Mutations in a nanobody directed at a Bacteroidota helix-turn-helix protein

A loop tryptophan is the most distinctive residue of the site considered here, on a helix-turn-helix domain-containing protein from Bacteroidota. All structures and binding effects below are computed, and none is measured.

Target sequence: MANKIDFGSSVFNELLERLAEDERLLLTHMGLVAALLYYHHNDREKKGYFRGSRSKLMRISRIKSIATYHKCLSDLVSYGYVEYQPSWHPSLGSRFRLAPLS

Starting binder, a nanobody of 118 residues: QVQLQESGGGLVQPGGSLRLSCIASGRTSGIDDMGWFRQVPGKERTFVSGIIVSTGLAYYVNSVKGRFTISRDRAKNTVYLQMNSLKPEDTAVYYCAALDEDAKAVYWGQGTQVTVSS

Modelled complex:
């Protein structure tokens, strides 16, 4: 249960407040955050890291182009919302952590 | 297929610097994650640094943060690793890598030797 999101928790409410106040975030960033929250909530790995693939994250976030996906991901990493560890194993998805929820 | 060619390795004293280059050629469309691994004989390759080529976002293993800098030149299809403050434990064969998430494949260069010794 370490990766389950408690939607009533102060940690989750602080994340929502950060997102609401961060004027750098666009609709596409919010879509990607939603996709990452989905995988975080359903993840089986310990330590708050979870696996995701580009194609699934794009589908859930409704991001249509790879260029937009990478821009949004890079922004979220730079702004301190996401830790990203690409998978250099052919059959494994990349690892992500939502830094505010860890 | 993607071909990767490393260069810039060599012998250097502790505290010295080297700059590695990796030129990508062939079918490079769809390749946006590139990086560097290193391997000591008898051990598996380990991650050193990576970059999202389209945005320039860089990431590093902790042991090289502050000493190594990854960068790219999109016009030349080239990724660089600037290695400063080199230590004997940085001695390894350095491999360039390119990740193709759609093909679920990693492409590797042939490696360049870096030796740090007095």
């Amino acid at each position: 249960m370490a990766n389950k999101i408690d939607f009533g928790s102060s940690v989750f409410n602080e994340l929502l407040e950060r997102l609401a106040e961060d004027e750098r975030l666009l609709l596409t960033h919010m879509g990607l955050v939603a996709a990452l929250l989905y995988y975080h909530h359903n993840d089986r790995e310990k330590k708050g890291y979870f696996r995701g693939s580009r194609s699934k994250l794009m589908r859930i976030s409704r991001i249509k182009s790879i260029a937009t996906y990478h821009k949004c991901l890079s922004d979220l990493v730079s702004y301190g919302y996401v830790e990203y560890q690409p998978s250099w194993h052919p059959s494994l998805g990349s690892r992500f952590r939502l830094a505010p929820l860890s | 297929q993607v071909q990767l060619q490393e260069s810039g390795g060599g012998l250097v004293q502790p505290g010295g610097s080297l700059r590695l280059s990796c030129i990508a050629s062939g079918r490079t469309s769809g390749i946006d994650d590139m990086g560097w691994f290193r391997q000591v004989p008898g051990k598996e390759r380990t991650f050193v640094s990576g970059i999202i080529v389209s945005t320039g976002l860089a990431y590093y293993v902790n042991s090289v943060k502050g000493r190594f800098t990854i960068s790219r030149d999109r016009a030349k299809n080239t990724v660089y690793l600037q290695m400063n403050s080199l230590k004997p434990e940085d001695t390894a064969v350095y491999y360039c890598a390119a990740l193709d998430e759609d093909a679920k494949a990693v492409y590797w260069g042939q490696g360049t030797q870096v030796t740090v010794s007095s």

Numbering is sequential along each chain and follows no antibody scheme. Each round mutates the parent sequence, meaning the best design so far, in its binding loops (CDR1 to CDR3). The starting nanobody cannot be placed reliably on the target.

1. With L to A at position 57 (CDR2) and E to Y at position 101 (CDR3), predicted binding comes out weaker than for the parent sequence. One mutation trims a nonpolar side chain and the other trades a charge for a ring, but neither design has a dependable pose to explain the loss. Both mutations are dropped.

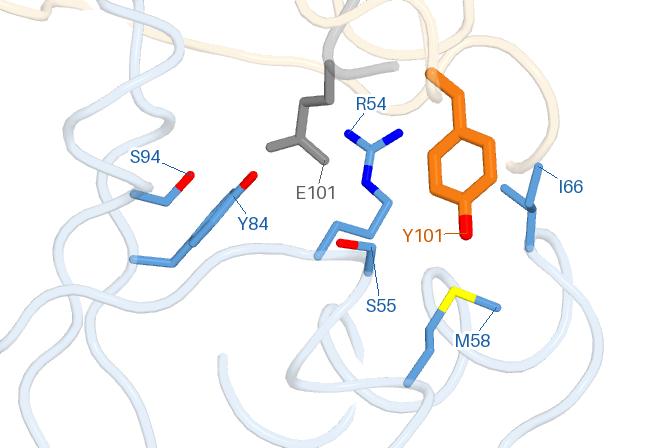
E to Y at position 101, with the old side chain gray, the new one orange, and target residues including R54, S55 and Y84 blue. Here and below, any dashes link polar atoms that lie close in one sampled model; the discussion ignores those that don't recur across predictions.

2. Should the binder carry A to L at position 103 (CDR3), its affinity is expected to fall. The surroundings of the bulkier side chain are uncertain, and alanine stays.

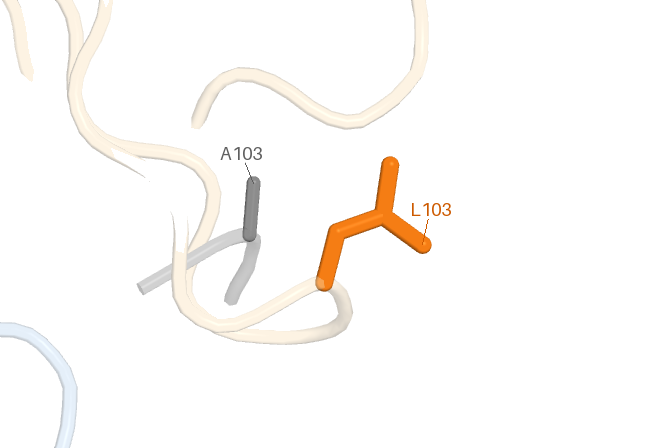
A to L at position 103, with no target residue near enough to draw.

3. Swap in L to I at position 99 and K to F at position 104, both in CDR3, and the nanobody ends up a weaker predicted binder. The altered branching and the lost charge cannot be judged separately, and neither is kept.

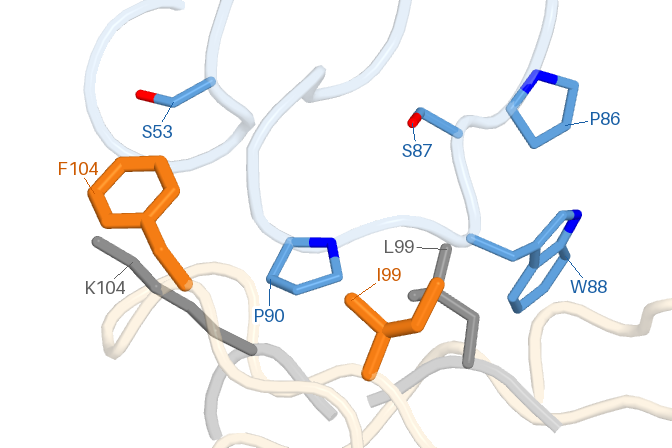
L to I at position 99 and K to F at position 104, with target S53, P86, S87, W88 and P90.

4. When L to T at position 57 (CDR2) and D to I at position 102 (CDR3) are introduced, computed binding is essentially unchanged. The first site becomes more polar and the second less so, yet the pose remains unsettled. The parent sequence stands.

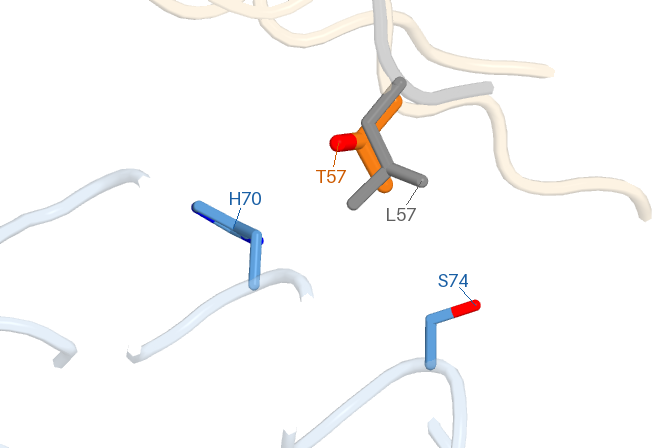
L to T at position 57 near target H70 and S74, with the old binder overlaid on the new pose.

5. With L to H at position 57 (CDR2) and K to Y at position 104 (CDR3) in place, the target is predicted to be engaged less well. Neither polar ring can be assigned a partner, and both are discarded.

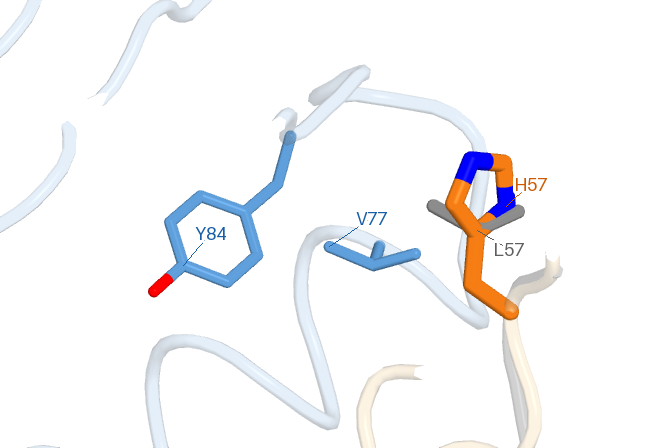
L to H at position 57 near target V77 and Y84, with the old binder overlaid on the new pose.

6. With I to V at position 52 and Y to R at position 59, modelled binding comes out about equal to that of the parent sequence. CDR2 loses nonpolar surface and gains a charge without finding a definite placement. The pair is not retained.

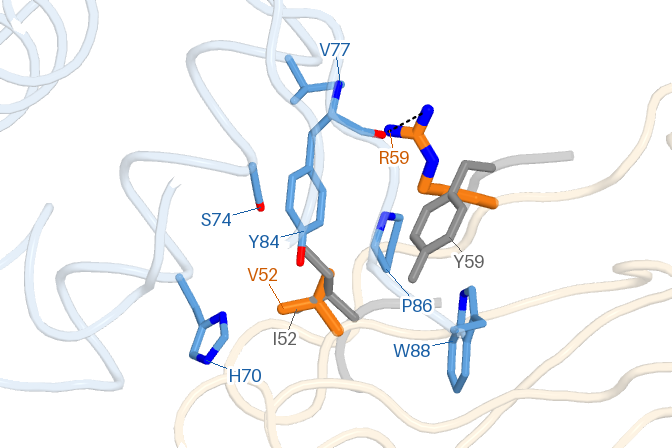
I to V at position 52 and Y to R at position 59, with target residues including H70, Y84 and P86.

7. Should the binder carry A to L at position 98 (CDR3), its predicted affinity drops. No trustworthy contacts show why added bulk is unfavorable here, and alanine remains.

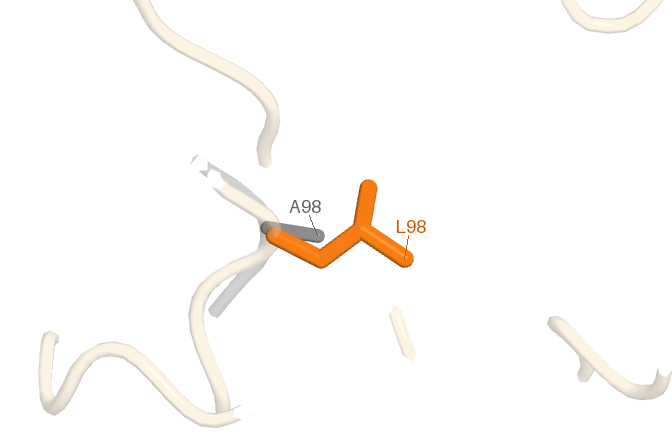
A to L at position 98, with the old binder overlaid on the new pose and no target residue in range.

8. Swap in L to Y at position 99 and V to W at position 106, and the computed result is a weaker binder. These large aromatic side chains leave the placement of CDR3 unresolved and are set aside.

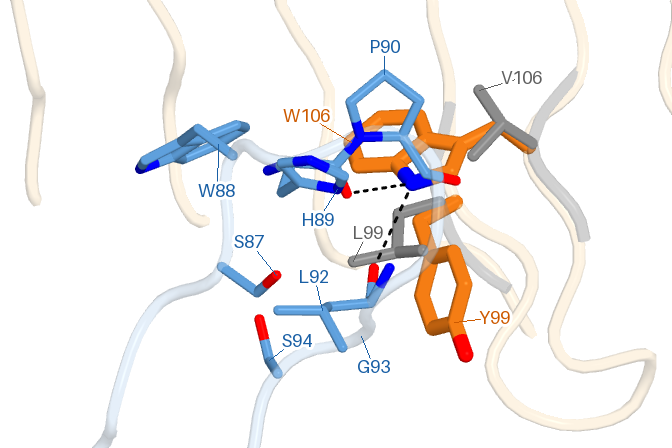
L to Y at position 99 and V to W at position 106 near target W88, H89 and P90, with the old binder overlaid on the new pose.

9. When A to V at position 105 (CDR3) is introduced, predicted binding is weakened. The complex is too uncertain to reveal what the branched side chain disturbs, and the parent sequence is kept.

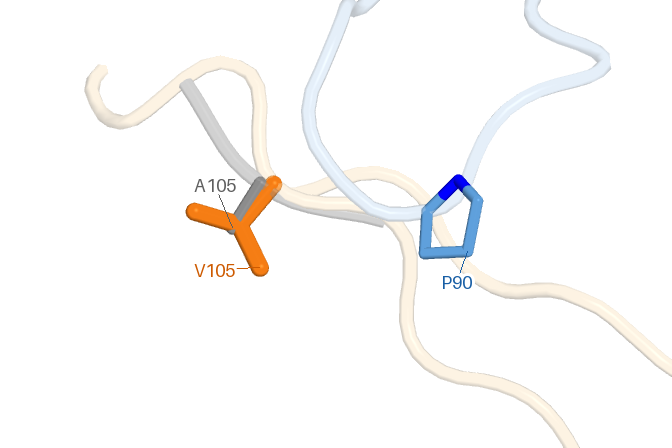
A to V at position 105 near target P90, with the old binder overlaid on the new pose.

10. With S to A at position 54 (CDR2) in place, the target is predicted to be engaged far better. A credible pose now emerges, in which binder A54 rests against H70 on a target helix. Only a hydroxyl is removed, which suggests that a methyl group suits this ring better than a polar group that must shed water. This design becomes the parent sequence.

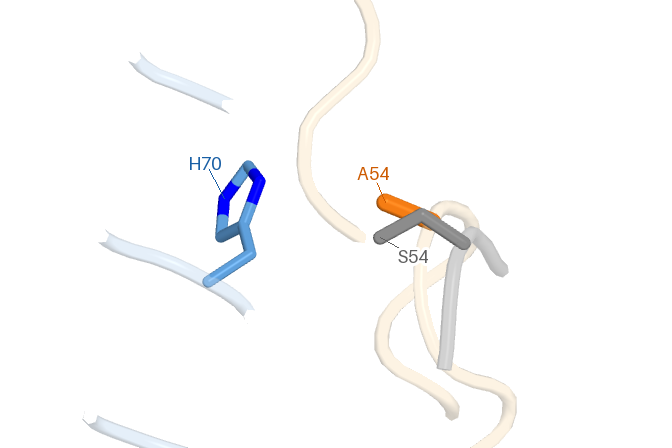
S to A at position 54, beside target H70.

11. With G to S at position 35 (CDR1) and A to I at position 105 (CDR3), computed binding comes out far weaker. In the parent sequence, G35 grazes target W88 and A105 grazes target P90, whereas the variant has no reliable pose. Either enlargement may crowd this target loop, and both are rejected.

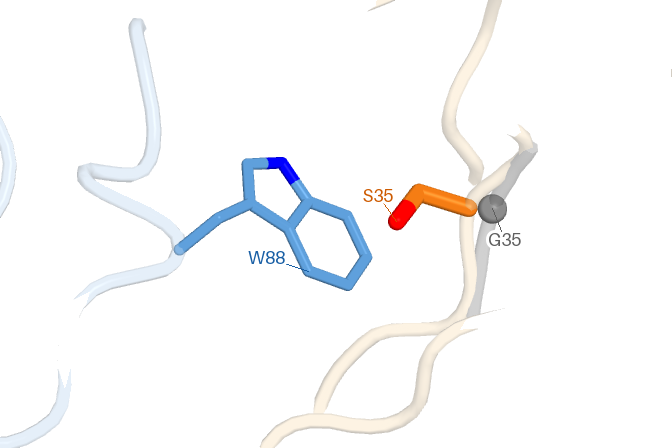
G to S at position 35 near target W88, with the variant overlaid on the earlier pose.

12. Should the binder carry L to S at position 57 (CDR2), its affinity is expected to fall sharply. Leucine lies against S74 and V77 of the target helix, while serine holds no lasting contact. Binder D32, I52 and T55 also lose interactions with target H70, despite gains elsewhere, including binder V53 against that same histidine. The nonpolar reach of leucine probably steadies CDR2 on the helix, and it is kept.

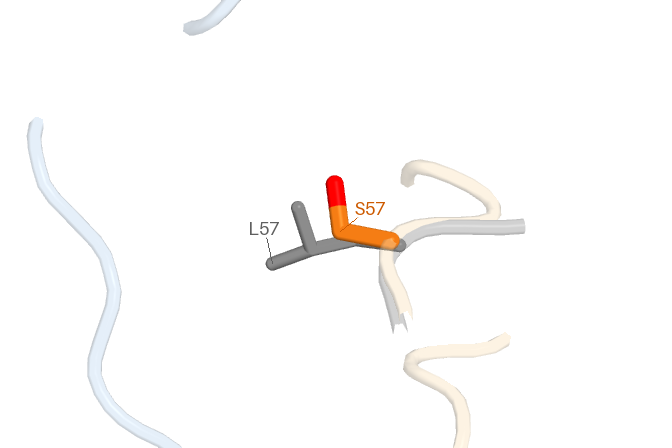
L to S at position 57, with the old binder overlaid on the new pose and no target residue in range.

13. Swap in D to H at position 33 (CDR1) and K to G at position 104 (CDR3), and predicted binding ends up weaker. Histidine keeps the aspartate's hydrogen bond to target Y84 and its packing with Y84 and W88, and adds target P86. Position 104 only brushes target P90 in either form. Binder T55, however, loses its hydrogen bond and packing with target S74, which may outweigh new hydrogen bonds from CDR3. Neither mutation is adopted.

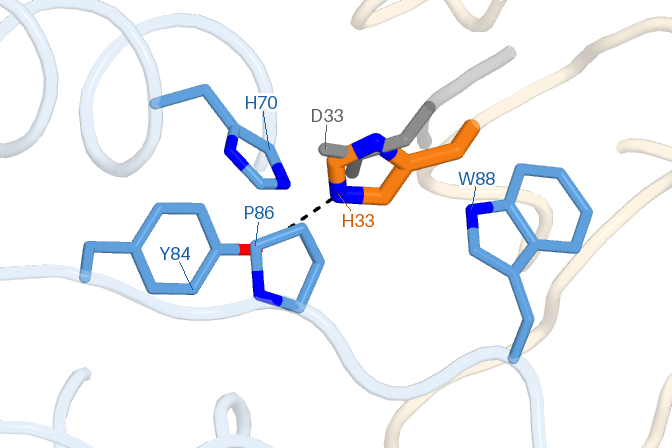
D to H at position 33, with target H70, Y84, P86 and W88.

14. When D to N at position 33 and K to G at position 104 are introduced, modelled binding is weakened. Asparagine still bonds to target Y84, but the pose shifts: binder Y59 gains a hydrogen bond to target W88, while binder I52, T55 and L57 lose helix contacts. Because round 13 shares the glycine, a more flexible CDR3 is as plausible a cause as the missing charge at position 33. The parent sequence stands.

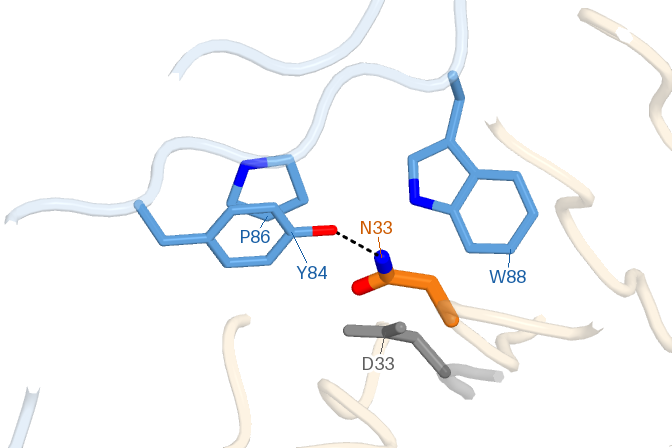
D to N at position 33, with target Y84, P86 and W88.

15. With M to V at position 34 (CDR1) and D to F at position 100 (CDR3) in place, the target is predicted to be engaged better. Position 34 only skims target W88 before and after, and position 100 has no persistent partner, so the benefit appears indirect. Binder D102 trades its salt bridge with target R54 for packing against that residue and hydrogen bonds to the backbone of target R54 and S55. Meanwhile binder D32 and E101 lose hydrogen bonds to target H70 and R54, respectively. Neither mutation can be credited alone, and both are carried forward.

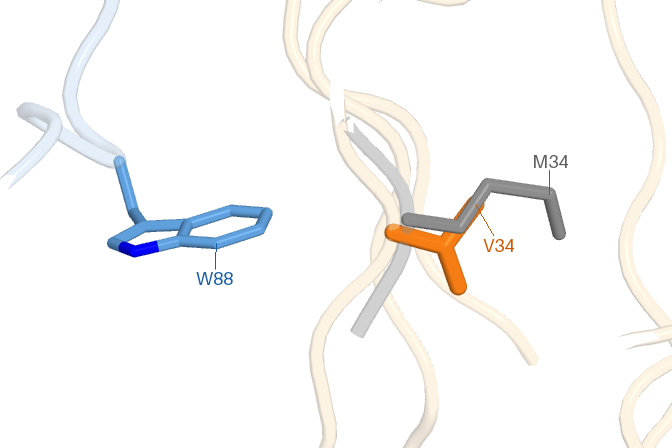
M to V at position 34, beside target W88.

16. With D to S at position 33 (CDR1) and Y to F at position 59 (CDR2), predicted binding comes out far weaker. Both positions let go of target Y84, as serine lacks the aspartate's hydrogen bond and phenylalanine lies against target P86 and W88. The pose moves, and binder I52 and T55 leave target H70. Losing Y84 is a likely cause, though the share of each mutation is unknown. Both are dropped.

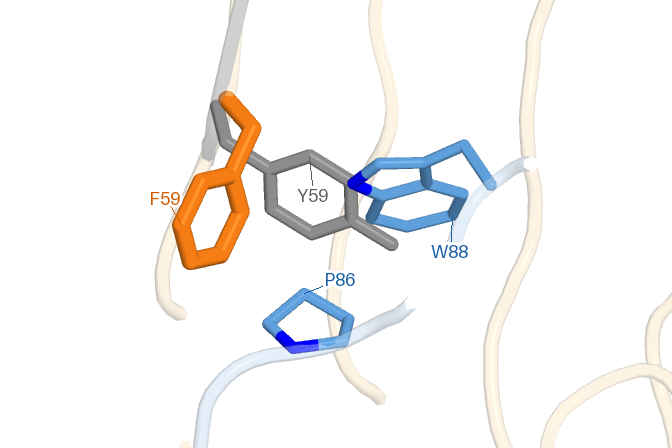
Y to F at position 59 near target P86 and W88, with the old binder overlaid on the new pose.

17. Should the binder carry A to R at position 103 (CDR3), its affinity is expected to hold steady. The main-chain hydrogen bond from alanine to target S91 disappears, as do the bonds from binder D102 to the target backbone. Restored hydrogen bonds from binder D32 to target H70 and from binder E101 to the backbone of target R54 may compensate. Arginine is not adopted.

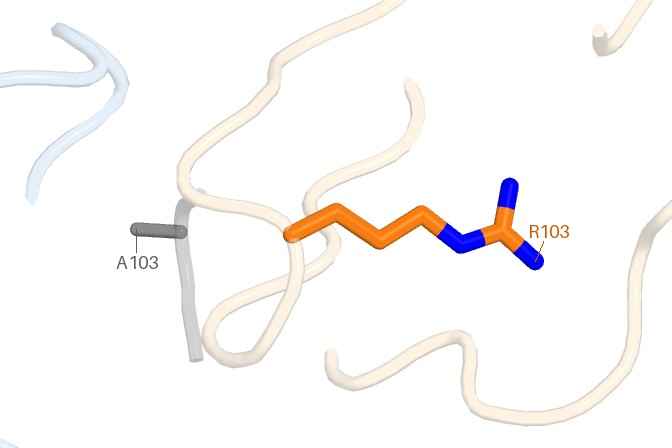
A to R at position 103, with the old binder overlaid on the new pose and no target residue in range.

The best design overall is that of round 15, combining M to V at position 34, S to A at position 54 and D to F at position 100. It is predicted to bind far better than the start, and its interface is modelled with moderate confidence.

Final sequence: QVQLQESGGGLVQPGGSLRLSCIASGRTSGIDDVGWFRQVPGKERTFVSGIIVATGLAYYVNSVKGRFTISRDRAKNTVYLQMNSLKPEDTAVYYCAALFEDAKAVYWGQGTQVTVSS

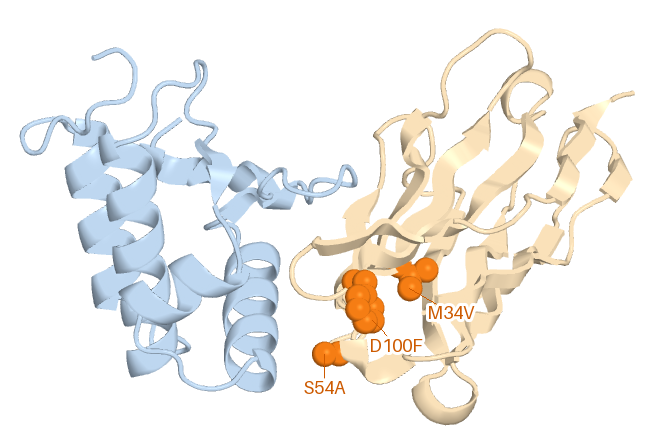
The whole final complex, with the target pale blue, the binder pale orange, and side chains that differ from the start as orange spheres.

Against the target helix, the predictions favor a largely nonpolar CDR2. The clearest evidence supports a small alanine at position 54 beside target H70, and leucine at position 57 over target S74 and V77. Binder I52 and T55 add packing with H70, and T55 bonds to S74. Target W88 is surrounded by hydrophobic binder side chains, namely framework F37 and F47 and CDR3 A97, L99 and V106, although no round isolates their contributions.

Acidic binder residues supply much of the polar contact: D32 pairs with target R54, D102 bonds to the backbone of target R54 and S55, and D33 bonds to target Y84, against which binder Y59 also lies. The predictions favor keeping binder V34 and F100 together. They disfavor serine at position 54 or 57, joint enlargement of positions 35 and 105, and changes that release target Y84.